Student: The target is a putative Se/S carrier protein-like domain-containing protein from Clostridiaceae, possibly just one domain of it.

Target sequence: MEEKYLAVFASYTHTSMLNRKLRDMKVESEIISTPSKISVGCSRSVKFNASDYNTVIQIINQNNLSCRGIFGKVTYKGYITYVFV

Starting binder: DPKKDAIDFAILILERAAKNVFFSKKDKKKLRKFIKRLRKEPTSSMLKKIIKEAAKIDLMFAQLPILQELLDFLESQ

Structure prediction before any mutation:
């Protein structure tokens, strides 16, 4: 089982662009609904494998995407919470 | 100890933010100071002050709800 991260952007355009570029590179990714507790940015986020973090950062920088953060799941008192990675 | 666990989780959240590549150097410096203060005085009073100050850092809005839940828990004890 591989750990997943969420990239949250200011707009759907940037969310869609990251997802498209990852899939063009054959990197596994999925657009999902942003968890409600992440109260910044677009309601859609890119889910990707944590092992691809550096690739995602490279795409964000090369394309000047307005990233609001990359988040990972943490379980706290039996509840799933998202924190910056 | 549930109170210690809540403070430790608040520190984890602040530590993750202080290492976040999307924060400015100025904001990272503020976050590291929050961590030092909370470690020195691991109390609901200190966390409350930190939450108010962190609300002035734009990207911290993503973490304010969970930090507030931890404060509410600490104050309910």
């Amino acid at each position: 089982m591989e750990e997943k991260y969420l990239a949250v952007f200011a707009s759907y355009t940037h969310t869609s662009m990251l997802n498209r570029k990852l899939r063009d590179m054959k990197v596994e990714s999925e657009i999902i609904s942003t968890p409600s507790k992440i109260s910044v940015g677009c309601s859609r986020s890119v889910k990707f494998n944590a092992s691809d973090y550096n690739t995602v950062i490279q795409i964000i920088n090369q394309n000047n995407l307005s990233c609001r953060g990359i988040f990972g799941k943490v379980t706290y008192k039996g509840y799933i919470t998202y924190v910056f990675v | 100890d549930p109170k210690k666990d809540a403070i430790d989780f608040a520190i984890l959240i602040l530590e993750r933010a202080a290492k976040n590549v999307f924060f400015s150097k100025k904001d990272k410096k503020k976050l590291r100071k929050f961590i030092k203060r909370l470690r020195k005085e691991p109390t609901s009073s200190m966390l409350k002050k930190i939450i108010k100050e962190a609300a002035k850092i734009d990207l911290m809005f993503a973490q304010l709800p969970i930090l507030q839940e931890l404060l509410d828990f600490l104050e309910s004890q």

How does this minibinder sit?

Tutor: All structures and outcomes here are computational estimates, and none has been measured. Binder helix 1 lies along the target's strands, with F9 against V74, Y76 and T81, and R16 hydrogen-bonded to the target's F84 backbone. In the following loop, binder F22 nestles among target I57, I60, C67, G69 and I70. Binder helix 4 adds a hydrogen bond from Q63 to the target's Y82 backbone, and salt bridges to target R68 and K37.

Student: What happens with D5Y/L12Q/I13M?

Tutor: A large predicted loss. Binder Y5 only grazes target Y76 and K77, Q12 gives up leucine's slight touch on target V83, and M13 meets that valine more loosely than isoleucine does. Thinner hydrophobic cover over V83 may be the cost. We keep the start as the working design.

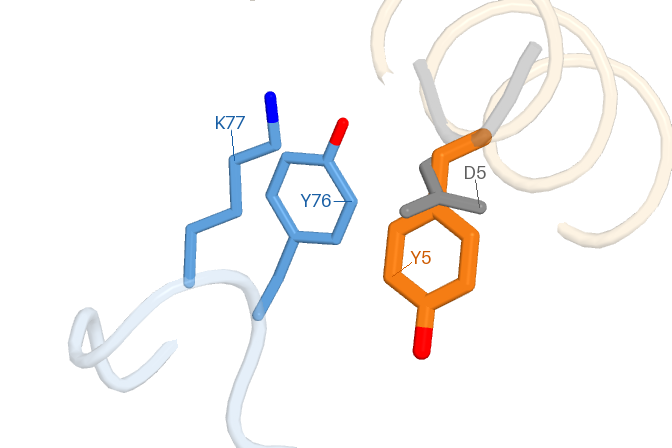
D5Y beside target Y76 and K77, with the old side chain gray, the new one orange and target residues blue. Only one of the repeated predictions is pictured each time, with dashes for its possible hydrogen bonds; some don't hold up in repeat predictions, and the text doesn't count them.

Student: And R16M/F22D/A62V?

Tutor: The modelled interaction gets much weaker, and no reliable pose emerges. Methionine lacks the side-chain donors of binder R16, aspartate brings charge to F22's hydrophobic site, and valine adds bulk where A62 meets target V40 and F71. Any of these could be responsible.

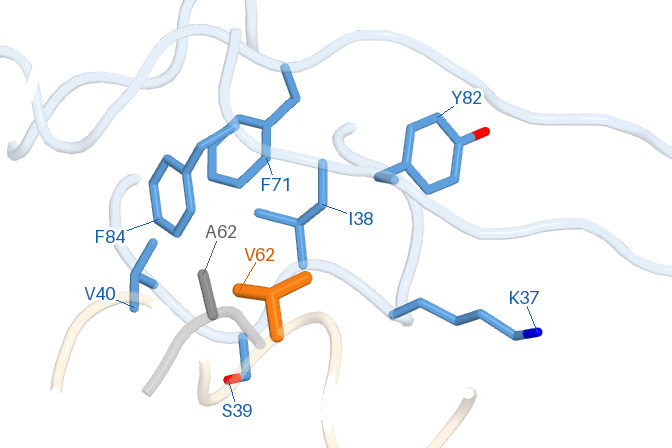
A62V with target I38, V40 and F71.

Student: How does L12F/V21Q/L59K fare?

Tutor: It gives a predicted gain and becomes the working design. Binder F12 spreads across target V74, Y76 and V83, where leucine only brushes V83. Q21 turns a marginal contact into a hydrogen bond with target Y53 and rests against I57, while K59 loosens contact with target R68. The broad ring and the new bond plausibly help, but the binder also shifts, bringing its N20 and M60 to that arginine.

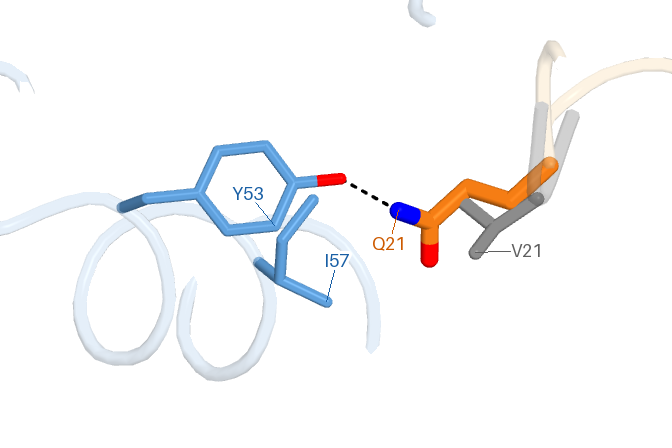
V21Q with target Y53 and I57.

Student: What about F12K/Q63H/P65L?

Tutor: The predicted loss is large, and the binder's placement becomes uncertain. Lysine puts a charge where the F12 ring covers hydrophobic surface. The other changes disturb helix 4, where Q63 touches target V40 and P65 touches both V40 and K37. Their effects cannot be separated.

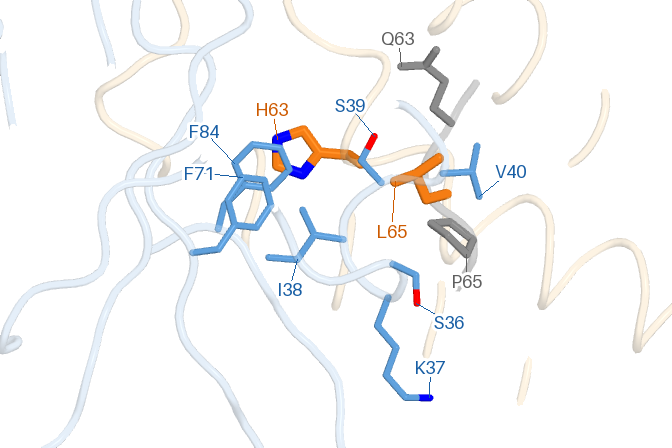
Q63H/P65L laid onto the earlier design's pose, near target K37, V40 and F71.

Student: What does R16K/F23E/I66V do?

Tutor: It greatly weakens the modelled interaction, again without a dependable pose. Lysine keeps the charge of binder R16 but lacks its flat, multi-donor tip, which may matter at target V83 and F84. Glutamate replaces a ring lying against that same F84. Binder I66 has little contact to lose, only skimming target T81.

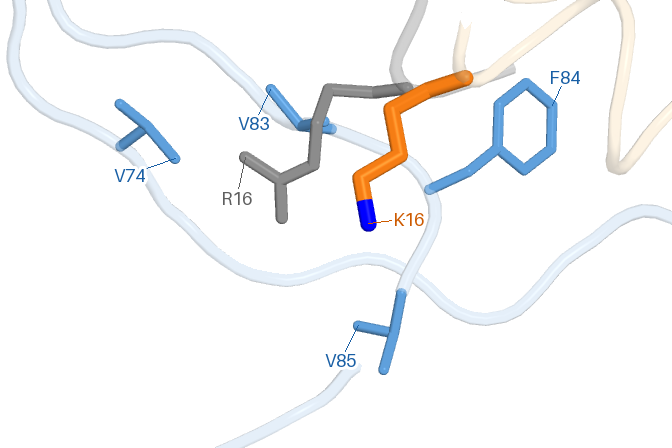
R16K with target V83, F84 and V85.

Student: Suppose we make N20Q/F22M/I66L.

Tutor: That brings a large predicted loss. Binder M22 keeps target C67, G69 and I70 but loses I57 and I60, suggesting that a flexible chain fills this site less well than a ring. Q20 bonds to the target backbone at V85 instead of R68, and L66 sits closer against target T81. The pose moves, and binder Q21 loses its hydrogen bond.

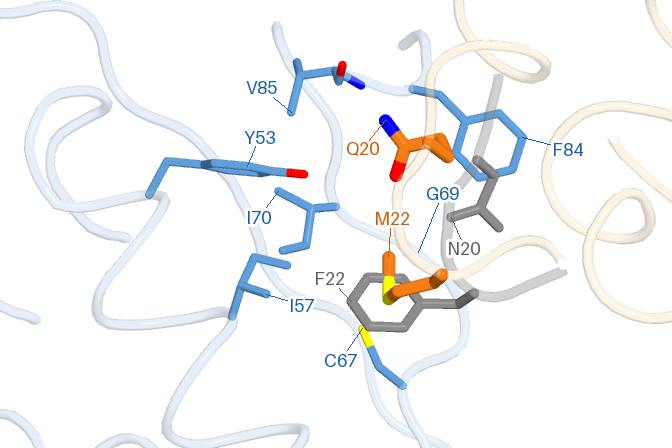
F22M and N20Q with target I57, C67, I70 and V85.

Student: And F23I/L64V/E69A?

Tutor: The modelled interaction is far weaker. Binder I23 still touches target F84, but the shorter V64 loses target I38, and position 69 has no lasting contact before or after. As the binder shifts, its N20 and M60 leave target R68, so the damage may be partly indirect.

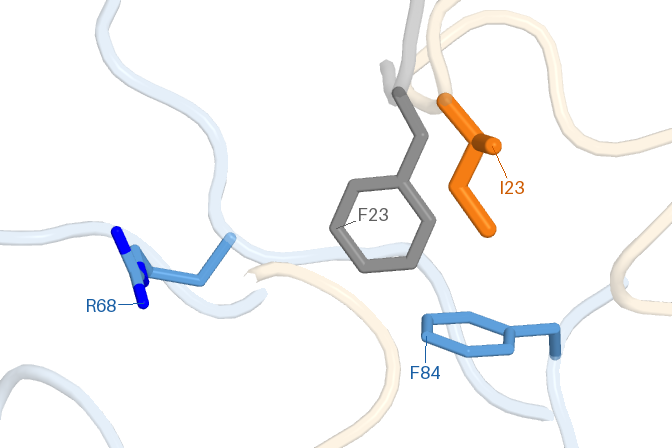
F23I with target R68 and F84.

Student: What comes of D5S/M60F?

Tutor: Another large predicted loss. Binder position 5 trades a salt bridge with target K77 for a backbone hydrogen bond to Y76. Binder M60 lies against target R68, F71 and F84, whereas F60 only grazes F84. The rigid ring may not fit where methionine bends, and the pose shifts too.

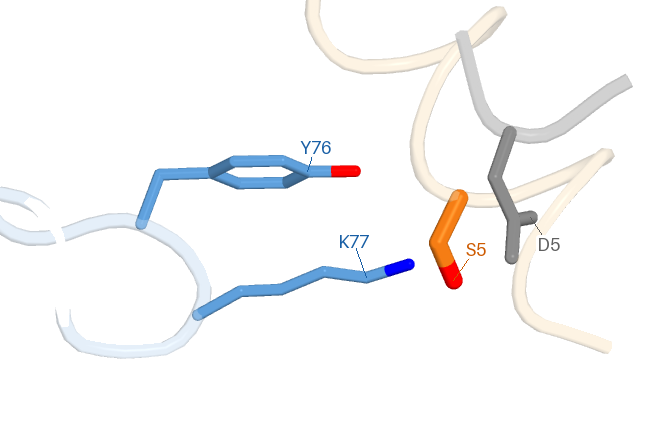
D5S with target Y76 and K77.

Student: How about F9Y/Q63M?

Tutor: The modelled interaction weakens sharply. Binder Y9 gains a hydrogen bond to target T81 but loses Y79. M63 moves from target V40 to F71, Y82 and F84. These look like reasonable trades, but the binder shifts, and lost contacts with target R68 and G69 may outweigh them.

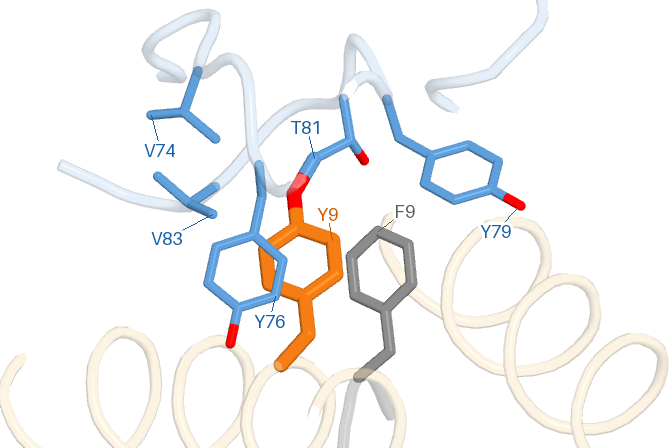
F9Y with target Y76, Y79 and T81.

Student: What is the result of F61N/A62Q?

Tutor: The modelled interaction gets stronger, and both changes carry forward. Binder A62 has no steady contact, but Q62 hydrogen-bonds to the target's I38 and V40 backbone and to R68, while lying against F71. An amide both donates and accepts hydrogen bonds, which probably suits this site. N61 gives up the ring's contact with target F84, and the pose adjusts, with binder Q63 bonding to the target's Y82 backbone. Q62 is the likelier contributor, though it is not isolated.

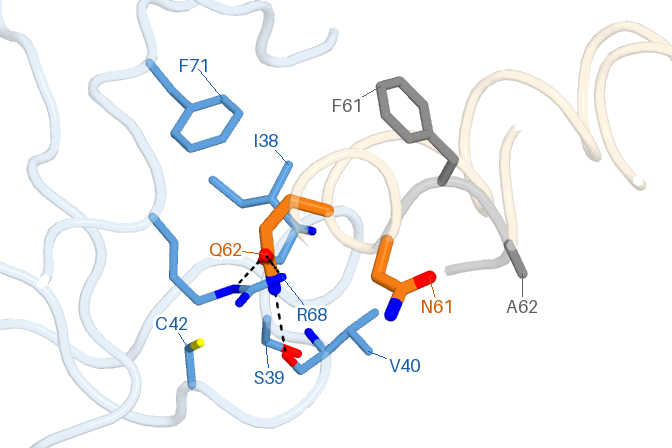
A62Q and F61N near target I38, V40, R68 and F71, with the old binder laid onto the new pose.

Student: From there, what does F9A/M46E/Q68Y give?

Tutor: A large predicted loss. Binder F9 touches target V74, Y76, Y79 and T81, while alanine keeps only Y76. Binder positions 46 and 68 have no regular target contact either way, yet Q62 loses its bond to target R68. The contacts don't settle which change is to blame.

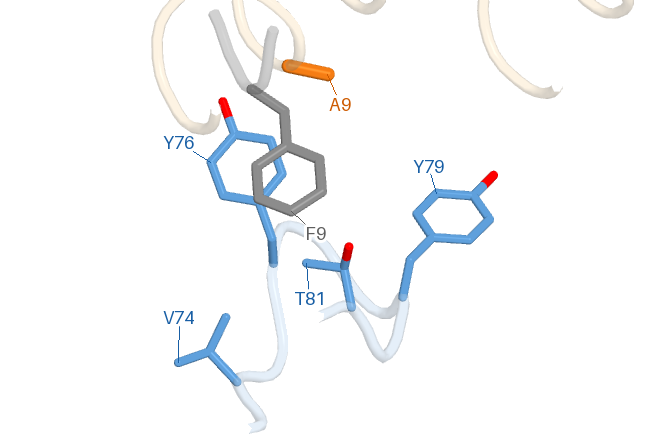
F9A with target V74, Y76, Y79 and T81.

Student: And L14Y/Q63L?

Tutor: Here the modelled interaction gets weaker. Binder position 14 stays clear of the target. L63 still lies against target F71 and F84, but its side chain cannot make glutamine's hydrogen bond to the Y82 backbone, a plausible reason for the decline.

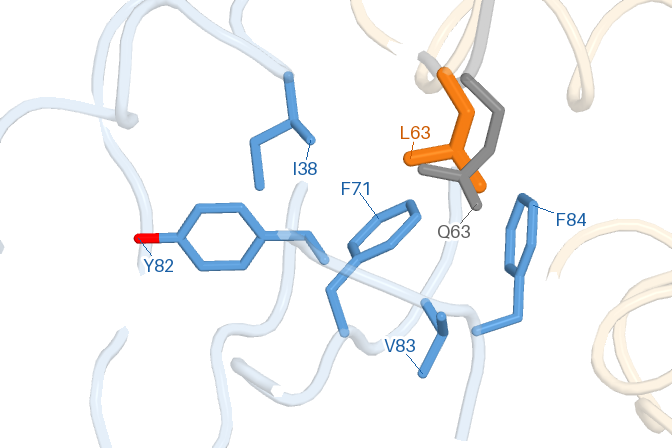
Q63L with target F71, Y82 and F84.

Student: What about F9Y/F12L/F22L?

Tutor: The predicted loss is large. Binder Y9 loses target V74, L12 slips off V83, and L22 retains only G69 from the ring's hydrophobic site. Leucine seems too small at 12 and 22, although all three changes act together.

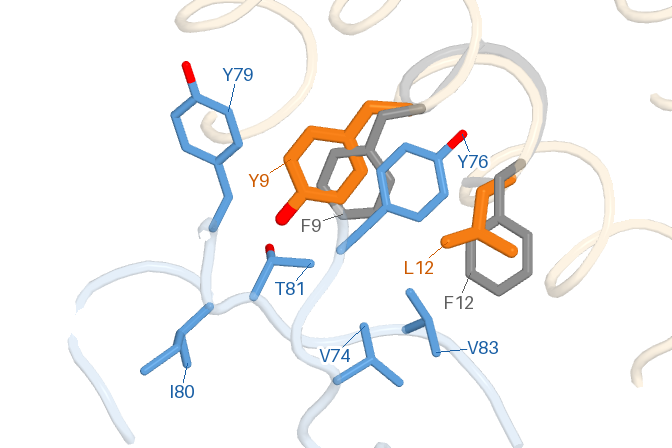
F9Y and F12L with target V74, Y76 and V83.

Student: How does D8E/Q63L come out?

Tutor: As a predicted loss. Binder E8 forms a salt bridge with target K77, where aspartate only brushes Y76. But L63 again lacks the bond to target Y82, and binder R16 loses its hold on target F84. Two losses sharing Q63L strengthen the suspicion that the amide matters.

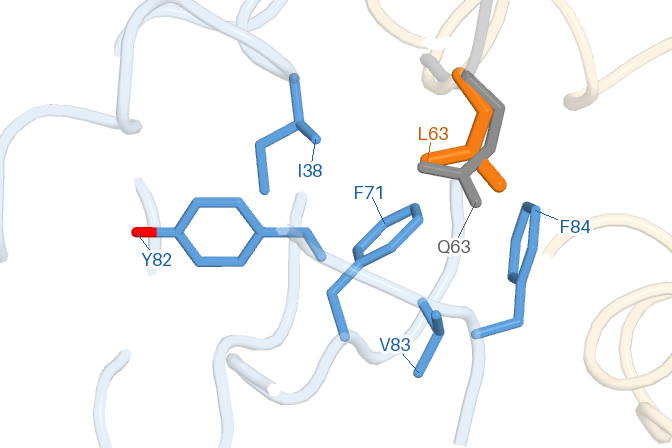
Q63L among target I38, F71, Y82 and F84.

Student: What if we combine F9A/L14Y?

Tutor: The modelled interaction is essentially unchanged, so the working design stays. Binder A9 keeps only target Y79, and Y14 remains off the interface. However, binder A6 now reaches target Y79 and F12 reaches V74. Neighbours appear able to cover for the missing ring, so F9A alone may not explain the earlier loss with M46E/Q68Y.

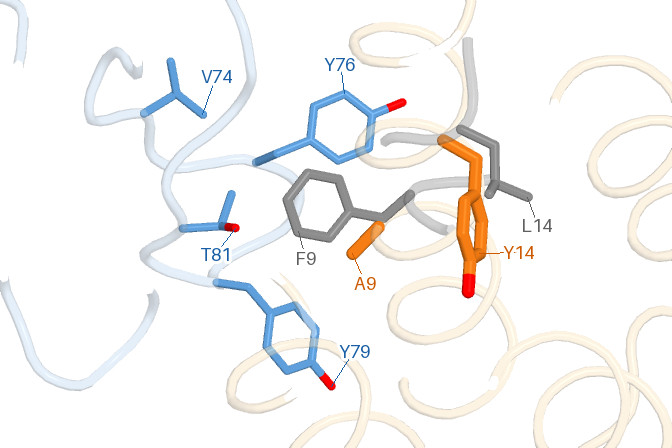
F9A beside target V74, Y76 and Y79.

Student: And D5N/F9N/F23V?

Tutor: A predicted gain, making this the working design. Binder N9 gives up target V74 and T81, but hydrogen-bonds to the Y76 backbone and still touches Y76 and Y79. N5 loses the salt bridge to target K77, which binder D8 now supplies, and V23 preserves contact with target F84. Binder A6 and F12 again fill in. A smaller polar residue at 9 may let the helix settle better, though the credit belongs to the set.

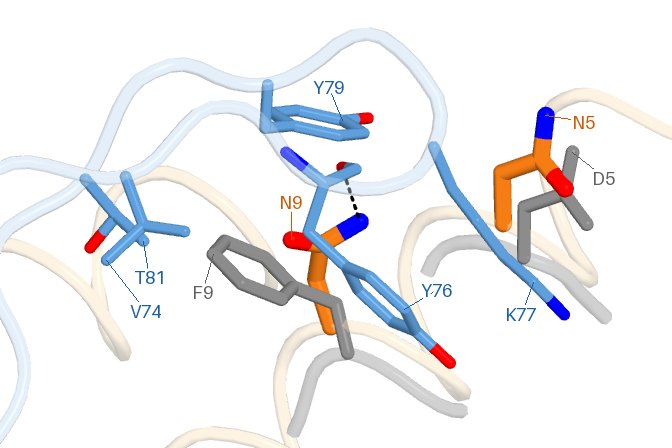
F9N and D5N with target Y76, K77 and Y79.

Student: What follows from P2I/Q63F/F73Y?

Tutor: The modelled interaction becomes much weaker. Binder I2 loses a faint touch on target Y79, while Y73 settles against it. F63 contacts target F71, V83 and F84 but loses the Y82 hydrogen bond, and neighbouring Q62 loses its bond to target V40. The ring may disrupt both polar anchors.

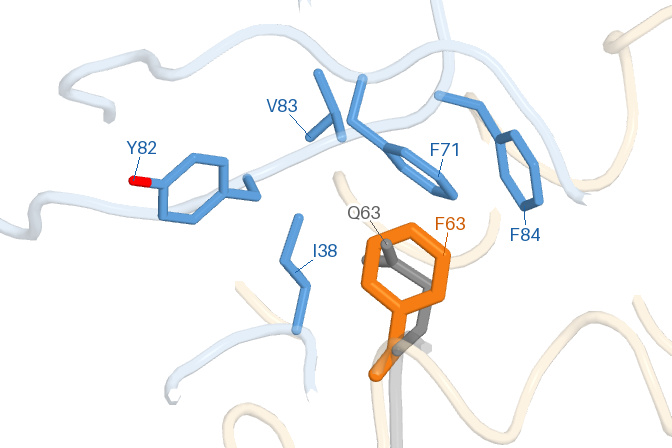
Q63F with target F71, Y82, V83 and F84.

Student: How about K4G/D8S/Q62D?

Tutor: That is a large predicted loss. Binder G4 removes a positive charge near target K77, but glycine can destabilize a helix, and S8 reduces the K77 salt bridge to a hydrogen bond. D62 forms a salt bridge with target R68 while abandoning V8, I38, V40 and F71. Shorter and unable to donate a side-chain hydrogen bond, aspartate probably cannot do glutamine's job.

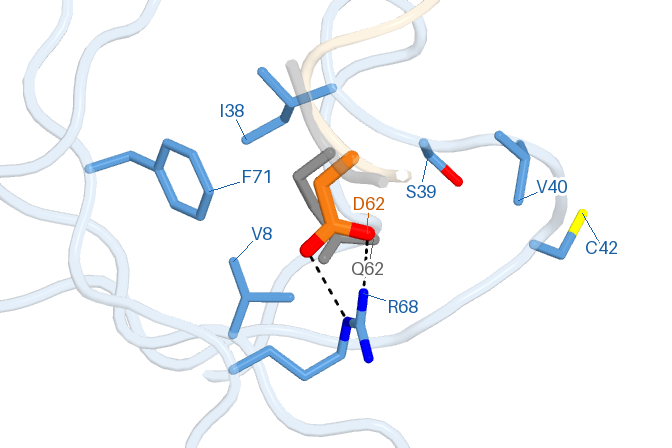
Q62D with target V8, I38, V40, R68 and F71.

Student: And N9F/K59F?

Tutor: The modelled interaction weakens greatly. Binder F9 regains target V74 but forfeits Y79 and the Y76 backbone bond, while binder A6, D8 and F12 all lose contacts. F59 leaves target R68 for F84. This fits a preference for a smaller residue at 9, but K59F could contribute as much.

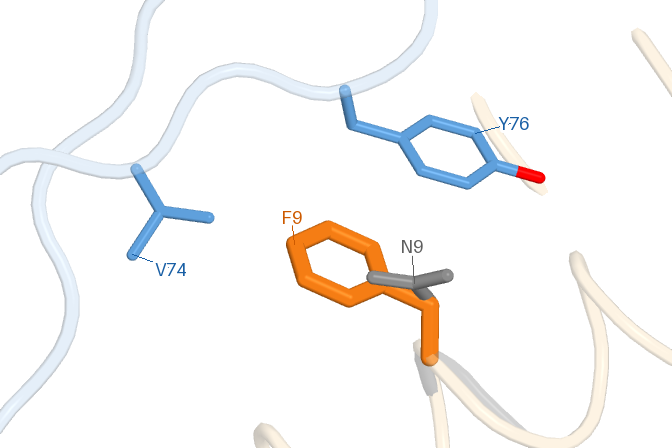
N9F near target V74 and Y76, with the old binder laid onto the new pose.

Student: Which design is best overall?

Tutor: The one combining L12F/V21Q/L59K, F61N/A62Q and D5N/F9N/F23V. It shows a large predicted gain over the start, with a confidently modelled interface.

Final binder: DPKKNAIDNAIFILERAAKNQFVSKKDKKKLRKFIKRLRKEPTSSMLKKIIKEAAKIDKMNQQLPILQELLDFLESQ

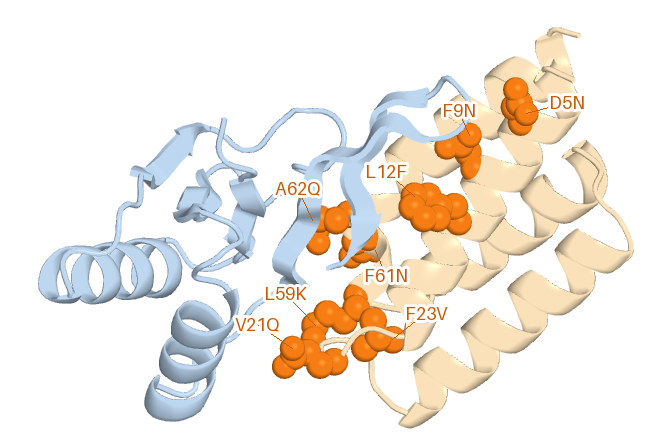
The final complex, with the target pale blue, the binder pale orange and side chains that differ from the start as orange spheres.

Student: So what does this target want from a binder?

Tutor: The predictions favor hydrophobic cover combined with hydrogen bonds to the target's backbone, though grouped changes make each assignment an inference. They favor phenylalanine at binder position 12, over target V74, Y76 and V83, and at 22, beside target I57, C67 and I70. Binder R16 holds the backbone at target F84, where a valine at binder 23 appears to give enough contact.

Amides suit the other key sites: binder N9 at target Y76, Q21 at Y53, Q62 at V40 and R68, and Q63 at Y82. Acidic binder residues at 8, 58 and 69 complement target K77, R68 and K37.

The predictions argue against shrinking or charging the rings at 12 and 22, replacing R16, shortening Q62, or exchanging Q63 for a hydrophobic side chain. An added ring or salt bridge is unlikely to pay if it displaces those anchors.